Side-chain swaps in a minibinder against shikimate 5-dehydrogenase

The surface covered by the binder, on shikimate 5-dehydrogenase from Enterobacteriaceae, comprised hydrophobic side chains from several strands and their neighbouring helices, interspersed with charged residues. The binder was a helical protein of 89 residues. All structures and outcomes described here came from computation, and no affinity was measured.

Target sequence: MVISGNTRLIAHLGYPTASFKAPMIYNPWFVDQQVDVKVVPMGVRPEDYAAFIPPLFTMTNIIGALVTMPHKIATCDLVQRLSPTAAIAGACNAIRREADGSLSGDMFDGEGFVLGLRRKGFNPQGTRALVVGSGGWDRLSPPPSRRRGSAP

Starting binder: VSSFEELLAEEFDSDDPDDAILRSILRPMMFGAPYLLRPDPEFRRKLASGELADFDDDDAEDPEELLERRFLRFMHRNIDLFEEPADGR

Modelled complex:
Amino acid sequence: MVISGNTRLIAHLGYPTASFKAPMIYNPWFVDQQVDVKVVPMGVRPEDYAAFIPPLFTMTNIIGALVTMPHKIATCDLVQRLSPTAAIAGACNAIRREADGSLSGDMFDGEGFVLGLRRKGFNPQGTRALVVGSGGWDRLSPPPSRRRGSAP
Amino acid sequence: VSSFEELLAEEFDSDDPDDAILRSILRPMMFGAPYLLRPDPEFRRKLASGELADFDDDDAEDPEELLERRFLRFMHRNIDLFEEPADGR
């Protein structure tokens, strides 16, 4: 599936953009799921960022944003609502447009995502000793906490 | 049937399919995936073997778990996208 005038876009905001990995993961995922959405790297210098955000979200085919260095902190001042996690962190790595047109910011922690994944993907009895003894796997012992509010 | 869009509508109870698509990749499992394999060679090895993708969809407790299991299968089928990076960005 290629990009057309019907394609919806997720802005992947940061500076510089050459090392961005999210497009390389999520765009093949959207193709696999037959969804016409693309994550698009968008390099914005820090001095231009605050002026860029409001007009970006006037675009009709932008459905949200992923935010990385160096814009995570500045985003907090550019949205109308912060999730509890973003407010505590003082940083956002995601922007959503609400139904009323306002912007909300959130802060998702990828490391906690790994812990939740491994709890669901492991046999705890068979692999707990290995998980405790392995570097990154030790962090995948099944702690129940989810700071992202992933409950139904 | 577009089972993915139906799953998202059920999980997010949303009349806006674009918002549901964005929120799906903001779920903990999917949002951190670009960083998942770099620091943990053991997890990458298990994913490549297919053991993390070997789940019966009927055993999923809710739409969130089903979404996560579909993504694990996607990662297994596309393990080449998760090469060992030099800097992990």

In the starting model, binder helix 2 lay against the target's strands, while helices 1, 3 and 5 met mainly its helices. Each design was made from, and compared with, the best binder so far, called the template. All swaps refer to binder residues.

(1) With L22F in helix 2, the binder was predicted to bind more tightly. Leucine had rested against target I10, G64 and R96. Phenylalanine kept these partners and added target A65 and L66, so the larger ring probably covered this mostly nonpolar patch more fully. The binder also shifted, bringing its L67 against target W29. This design became the template.

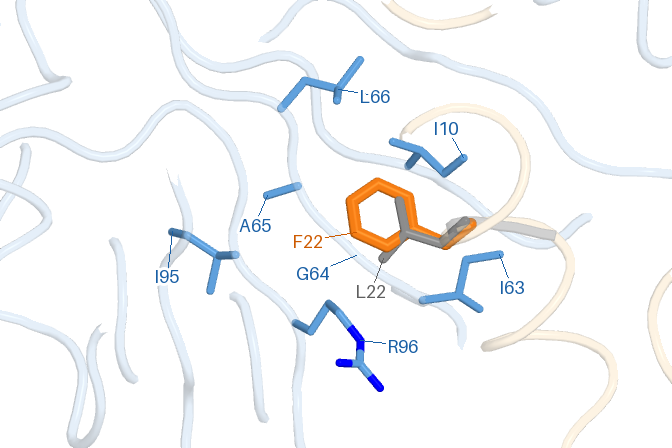
The L22F swap, with the old side chain in gray, the new one in orange and target residues, including I10, G64, A65, L66 and R96, in blue. Here and below, any dashes link polar atoms that lie close in one sampled model; the discussion ignores those that don't recur across predictions.

(2) F31Y and P39K were made together in helix 3, and predicted affinity rose. Phenylalanine had touched target N93 and F108, whereas tyrosine retained only F108. Position 39 had no stable contact before or after. As the binder resettled, its L36 reached target L130 and its F71 reached target Y26, although its M29 and P34 lost contacts. Removing a helical proline may have contributed, but the two effects could not be separated. Both swaps were carried into the template.

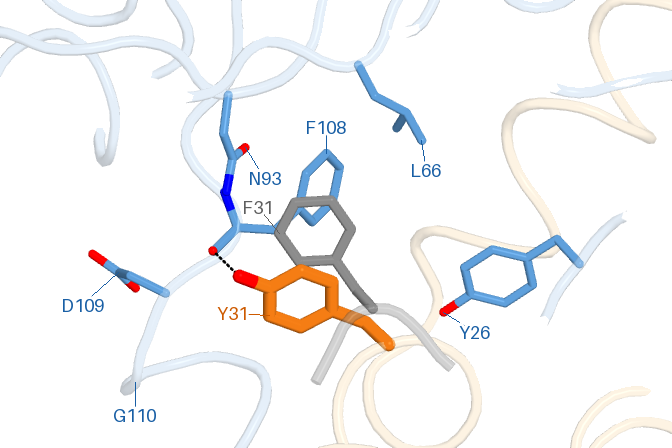
F31Y beside target Y26, N93 and F108.

(3) L26K in helix 2 was expected to hurt binding. Lysine still lay against target F108, as leucine had, but placed a positive charge near target R96. Repulsion between the two was a likely cause, and leucine was retained.

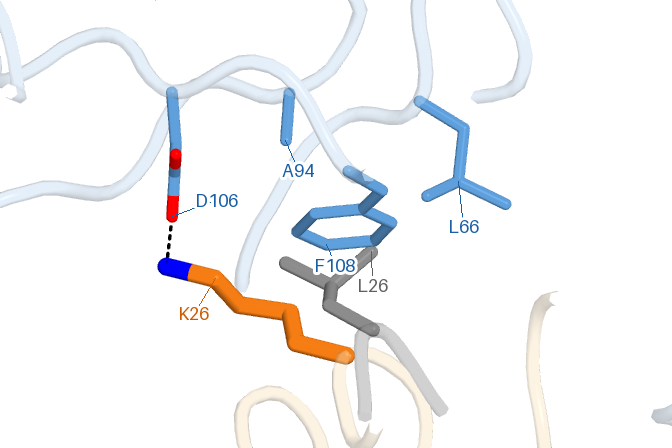
L26K with target L66, A94, D106 and F108.

(4) After the loop swap E51R, predicted affinity fell sharply. Neither side chain engaged the target consistently. The binder moved, with its Y31 meeting target D109 and its A33 meeting target F113, but these contacts did not explain why reversing the charge cost so much.

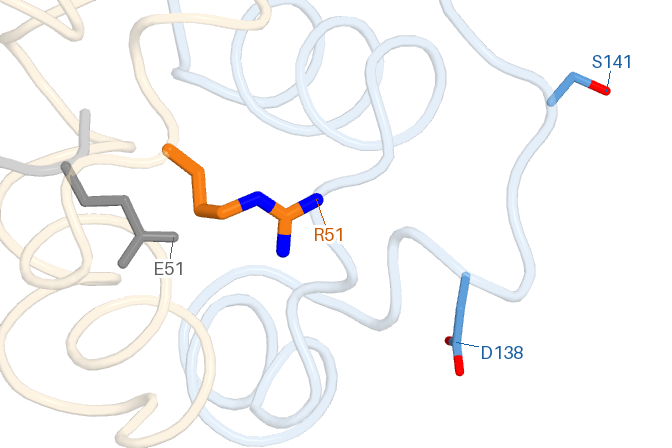
E51R with target D138 and S141.

(5) Pairing D40N in a loop with K46I in helix 4 left predicted affinity about the same. Position 40 gave up a glancing contact with target L130, and position 46 went from grazing target G133 to grazing T127, suggesting that both were peripheral. Binder L36 also left target L130 as other contacts formed, so that separation was not necessarily costly. The template stayed as it was.

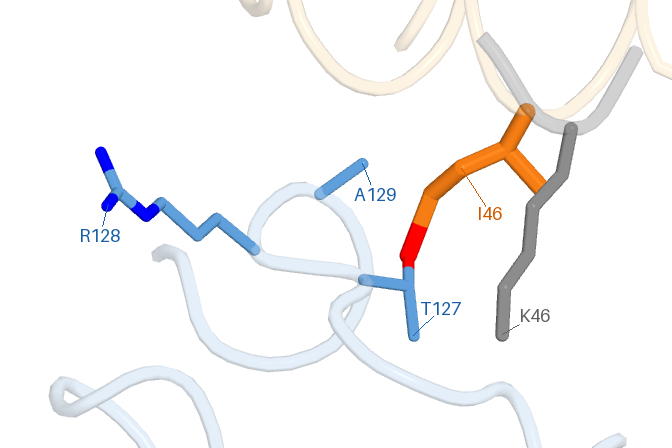
K46I near target T127, R128 and A129, with the old binder laid onto the new pose.

(6) The design carrying L26I and E51Q was predicted to bind more weakly. Isoleucine preserved the contact with target F108 and added A94, while position 51 still had no regular partner. A beta-branched residue may have suited helix 2 less well, or the glutamate's charge may have mattered indirectly. Neither swap was kept.

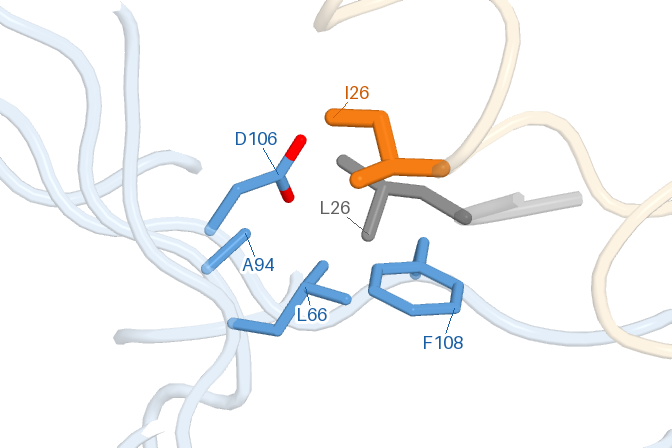
L26I among target L66, A94, D106 and F108.

(7) Y31H in helix 3 produced a large fall in predicted affinity. Tyrosine had leaned on target F108, whereas histidine lay against D109. In the altered pose, binder F4 lost target W29 and V35, and binder I25 lost target Y26. Since phenylalanine and tyrosine had both reached target F108, the smaller, more polar ring was probably a poorer anchor there.

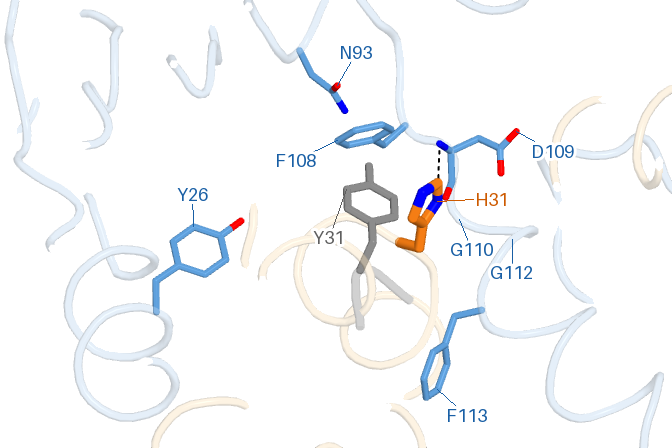
Y31H with target N93, F108, D109 and G110.

(8) F22L in helix 2, combined with E65D in helix 5, was expected to hurt severely. In the template, F22 had covered the patch around target I10 and L66, and E65 had only brushed target K120. The new design could not be placed reliably on the target, so its contacts were unknown. Design 1 made the loss of phenylalanine a plausible cause, although the shorter acid at position 65 may have added to it.

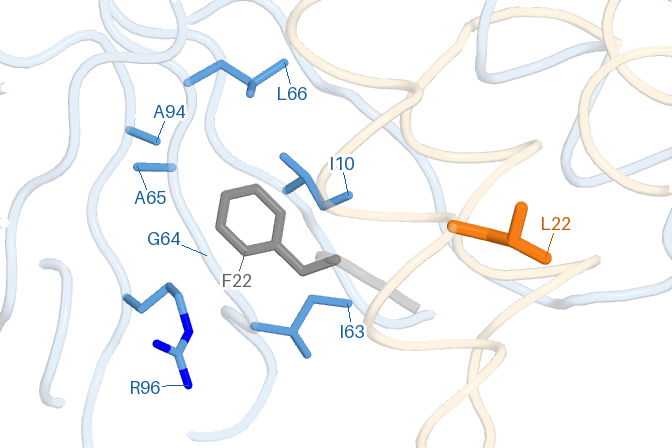
F22L near target I10, G64, L66 and R96, with the variant laid onto the earlier design's pose.

(9) With F4G in helix 1 and D62S in a loop, predicted affinity dropped steeply. The phenylalanine had nestled among target W29, Q33 and V35, while glycine scarcely reached Q33. Position 62 lost a marginal contact with target R119. Stripping a hydrophobic side chain and loosening the helix offered a likely explanation, though F4G was not tested alone. A new salt bridge from binder E5 to target R8 did not compensate.

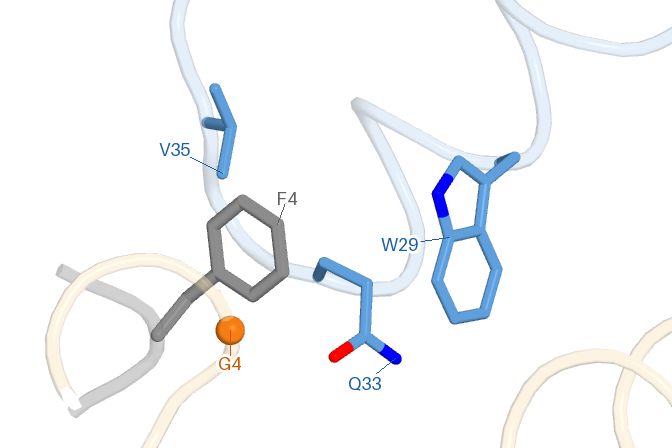
F4G beside target W29, Q33 and V35.

(10) A binder with G32L in helix 3 and R70L in helix 5 was predicted to bind far more weakly. Leucine 32 pressed against target F113, which glycine had only skimmed. Position 70 kept a faint contact with target W29 but lost one with Q33. Binder M30 and P34 came away from target W29 and I25, respectively, so added bulk may have displaced helix 3. A contribution from R70L remained possible.

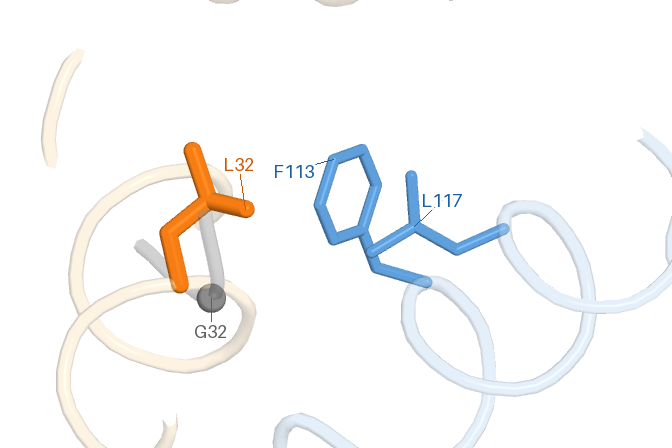
G32L with target F113 and L117.

(11) Predicted affinity fell when F43L in helix 4 was combined with L52A in a loop. Neither original residue had a persistent target contact in the template. The new leucine met target L117 and F122, and the alanine lightly touched F122. These gains did not explain the decline, which may have reflected poorer packing within the binder.

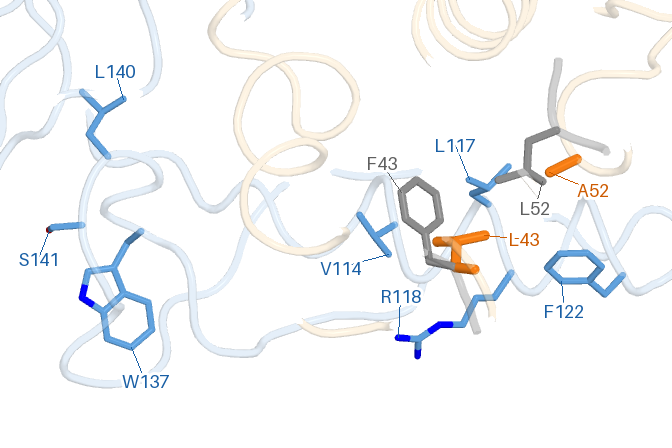
F43L and L52A near target L117, F122 and W137.

(12) I21F in helix 2 and A33Q in helix 3 were together expected to hurt greatly. Phenylalanine contacted the same target residues as isoleucine, namely F30, V35 and V37. Glutamine lay against target F113, which alanine had merely grazed. The binder shifted and its F71 lost target Y26, suggesting that one or both larger side chains fitted poorly.

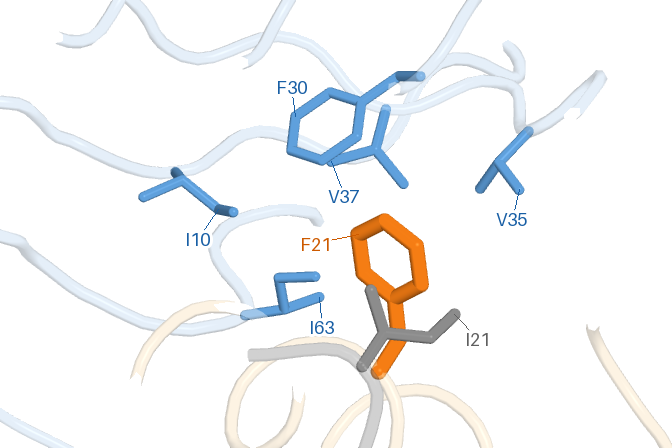
I21F among target F30, V35 and V37.

(13) The combination of A33D and F43W was predicted to bind more weakly. Aspartate lost the alanine's slight contact with target F113, while tryptophan reached target L117 and F122. The contacts of helix 3 rearranged, with the backbone hydrogen bond to target Y26 passing from binder M30 to M29. Either swap could have caused this disturbance.

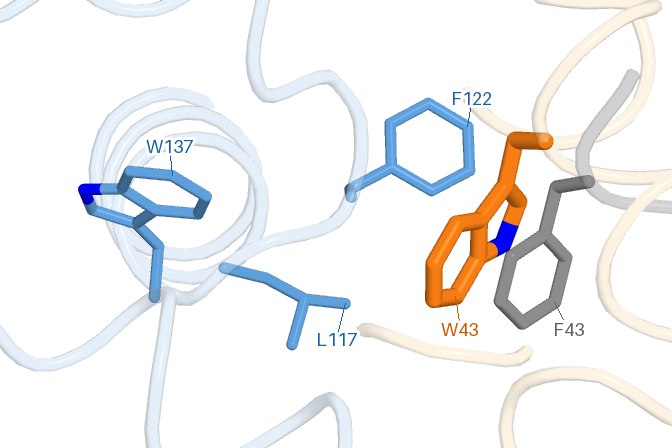
F43W with target L117, F122 and W137.

(14) R77L in helix 5 lowered predicted affinity. Arginine had formed a salt bridge with target D32, and the shorter, uncharged leucine found no lasting partner. Loss of that charge pair was the simplest explanation.

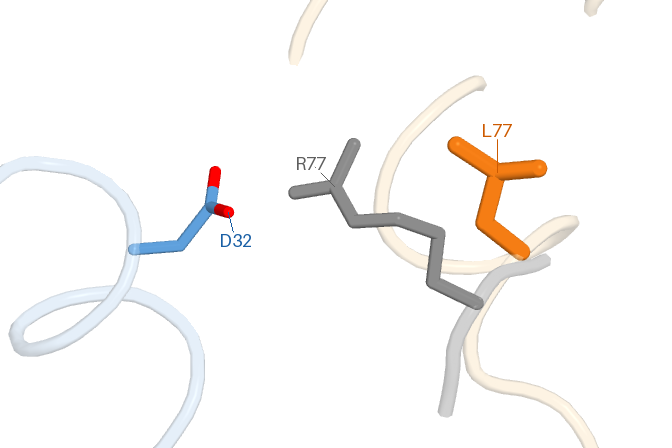
R77L and target D32.

(15) With F22Y in helix 2, predicted affinity declined. Tyrosine kept target G64 and R96 and formed a hydrogen bond to the backbone of target I95, but gave up I10, A65 and L66. Satisfying the hydroxyl apparently drew the ring away from hydrophobic contacts worth more than the new bond.

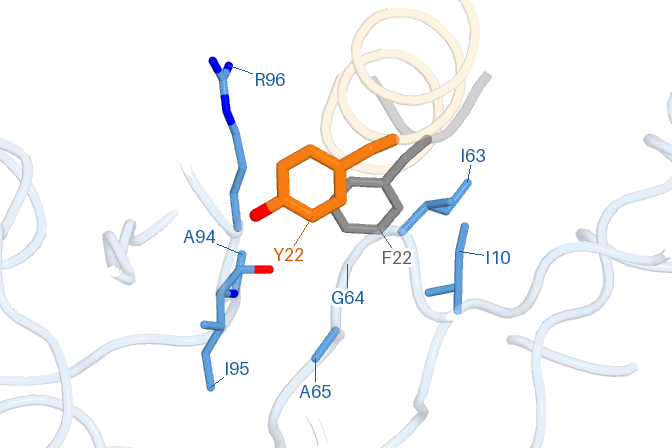
F22Y with target I10, G64, A65, I95 and R96.

(16) A33D alone was expected to hurt. The light contact with target F113 again disappeared, and binder F71 parted from target Y26. Aspartate forms helices less readily than alanine, and its charge probably suited the aromatic neighbour poorly. This swap could therefore have accounted for the decline in design 13.

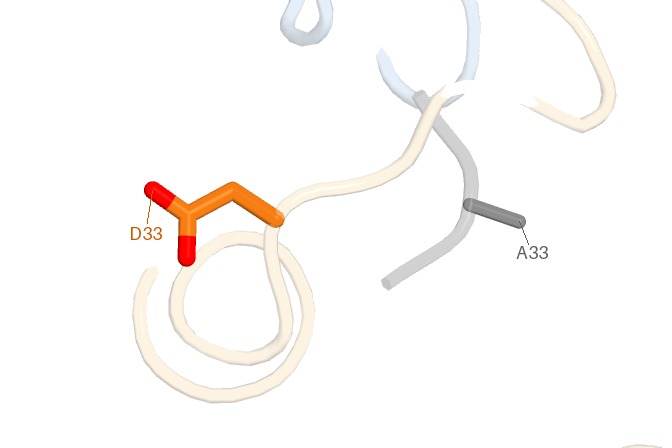
A33D, with the old binder laid onto the new pose and no target residue close enough to be drawn.

(17) The F43R design was predicted to bind more weakly. Neither residue at this helix 4 position held a target contact, but the binder moved so that its R38 approached the like charge of target K21. The effect seemed indirect, perhaps because phenylalanine supported the binder's own fold.

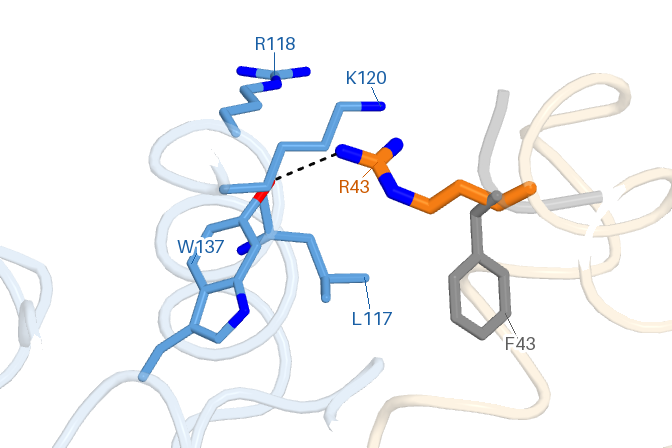
F43R near target L117, R118, K120 and W137.

The best binder overall was design 2, which carried L22F, F31Y and P39K. It was predicted to bind far more tightly than the starting binder, and its interface was modelled with confidence.

Final binder: VSSFEELLAEEFDSDDPDDAIFRSILRPMMYGAPYLLRKDPEFRRKLASGELADFDDDDAEDPEELLERRFLRFMHRNIDLFEEPADGR

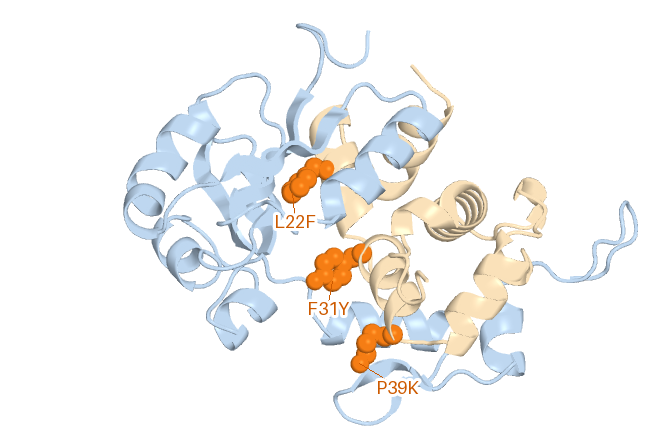
The whole final complex, with the target in pale blue, the binder in pale orange and the side chains that differ from the start as orange spheres.

The predictions favored a hydrophobic face on binder helix 2. Phenylalanine at position 22, against target I10, A65 and L66, outperformed both leucine and tyrosine. Beside it, binder I21 and I25 covered target F30, and binder L26 met target F108. A large aromatic ring was favored at position 31, also against target F108, while binder F4, F71 and F74 gathered around target W29. Complementary charges completed the modelled interface. The pairing of binder R77 with target D32 was supported by a single swap, whereas those of binder D18, D19 and E68 with target R8, R96 and K120, respectively, went untested.

The predictions disfavored lysine at binder position 26, histidine at 31, aspartate at 33 and arginine at 43 or 51, even though the last two positions lacked stable target contacts. Paired swaps suggested, less firmly, keeping the ring at position 4, avoiding extra bulk at 21, and leaving positions 32 and 33 small where they faced target F113.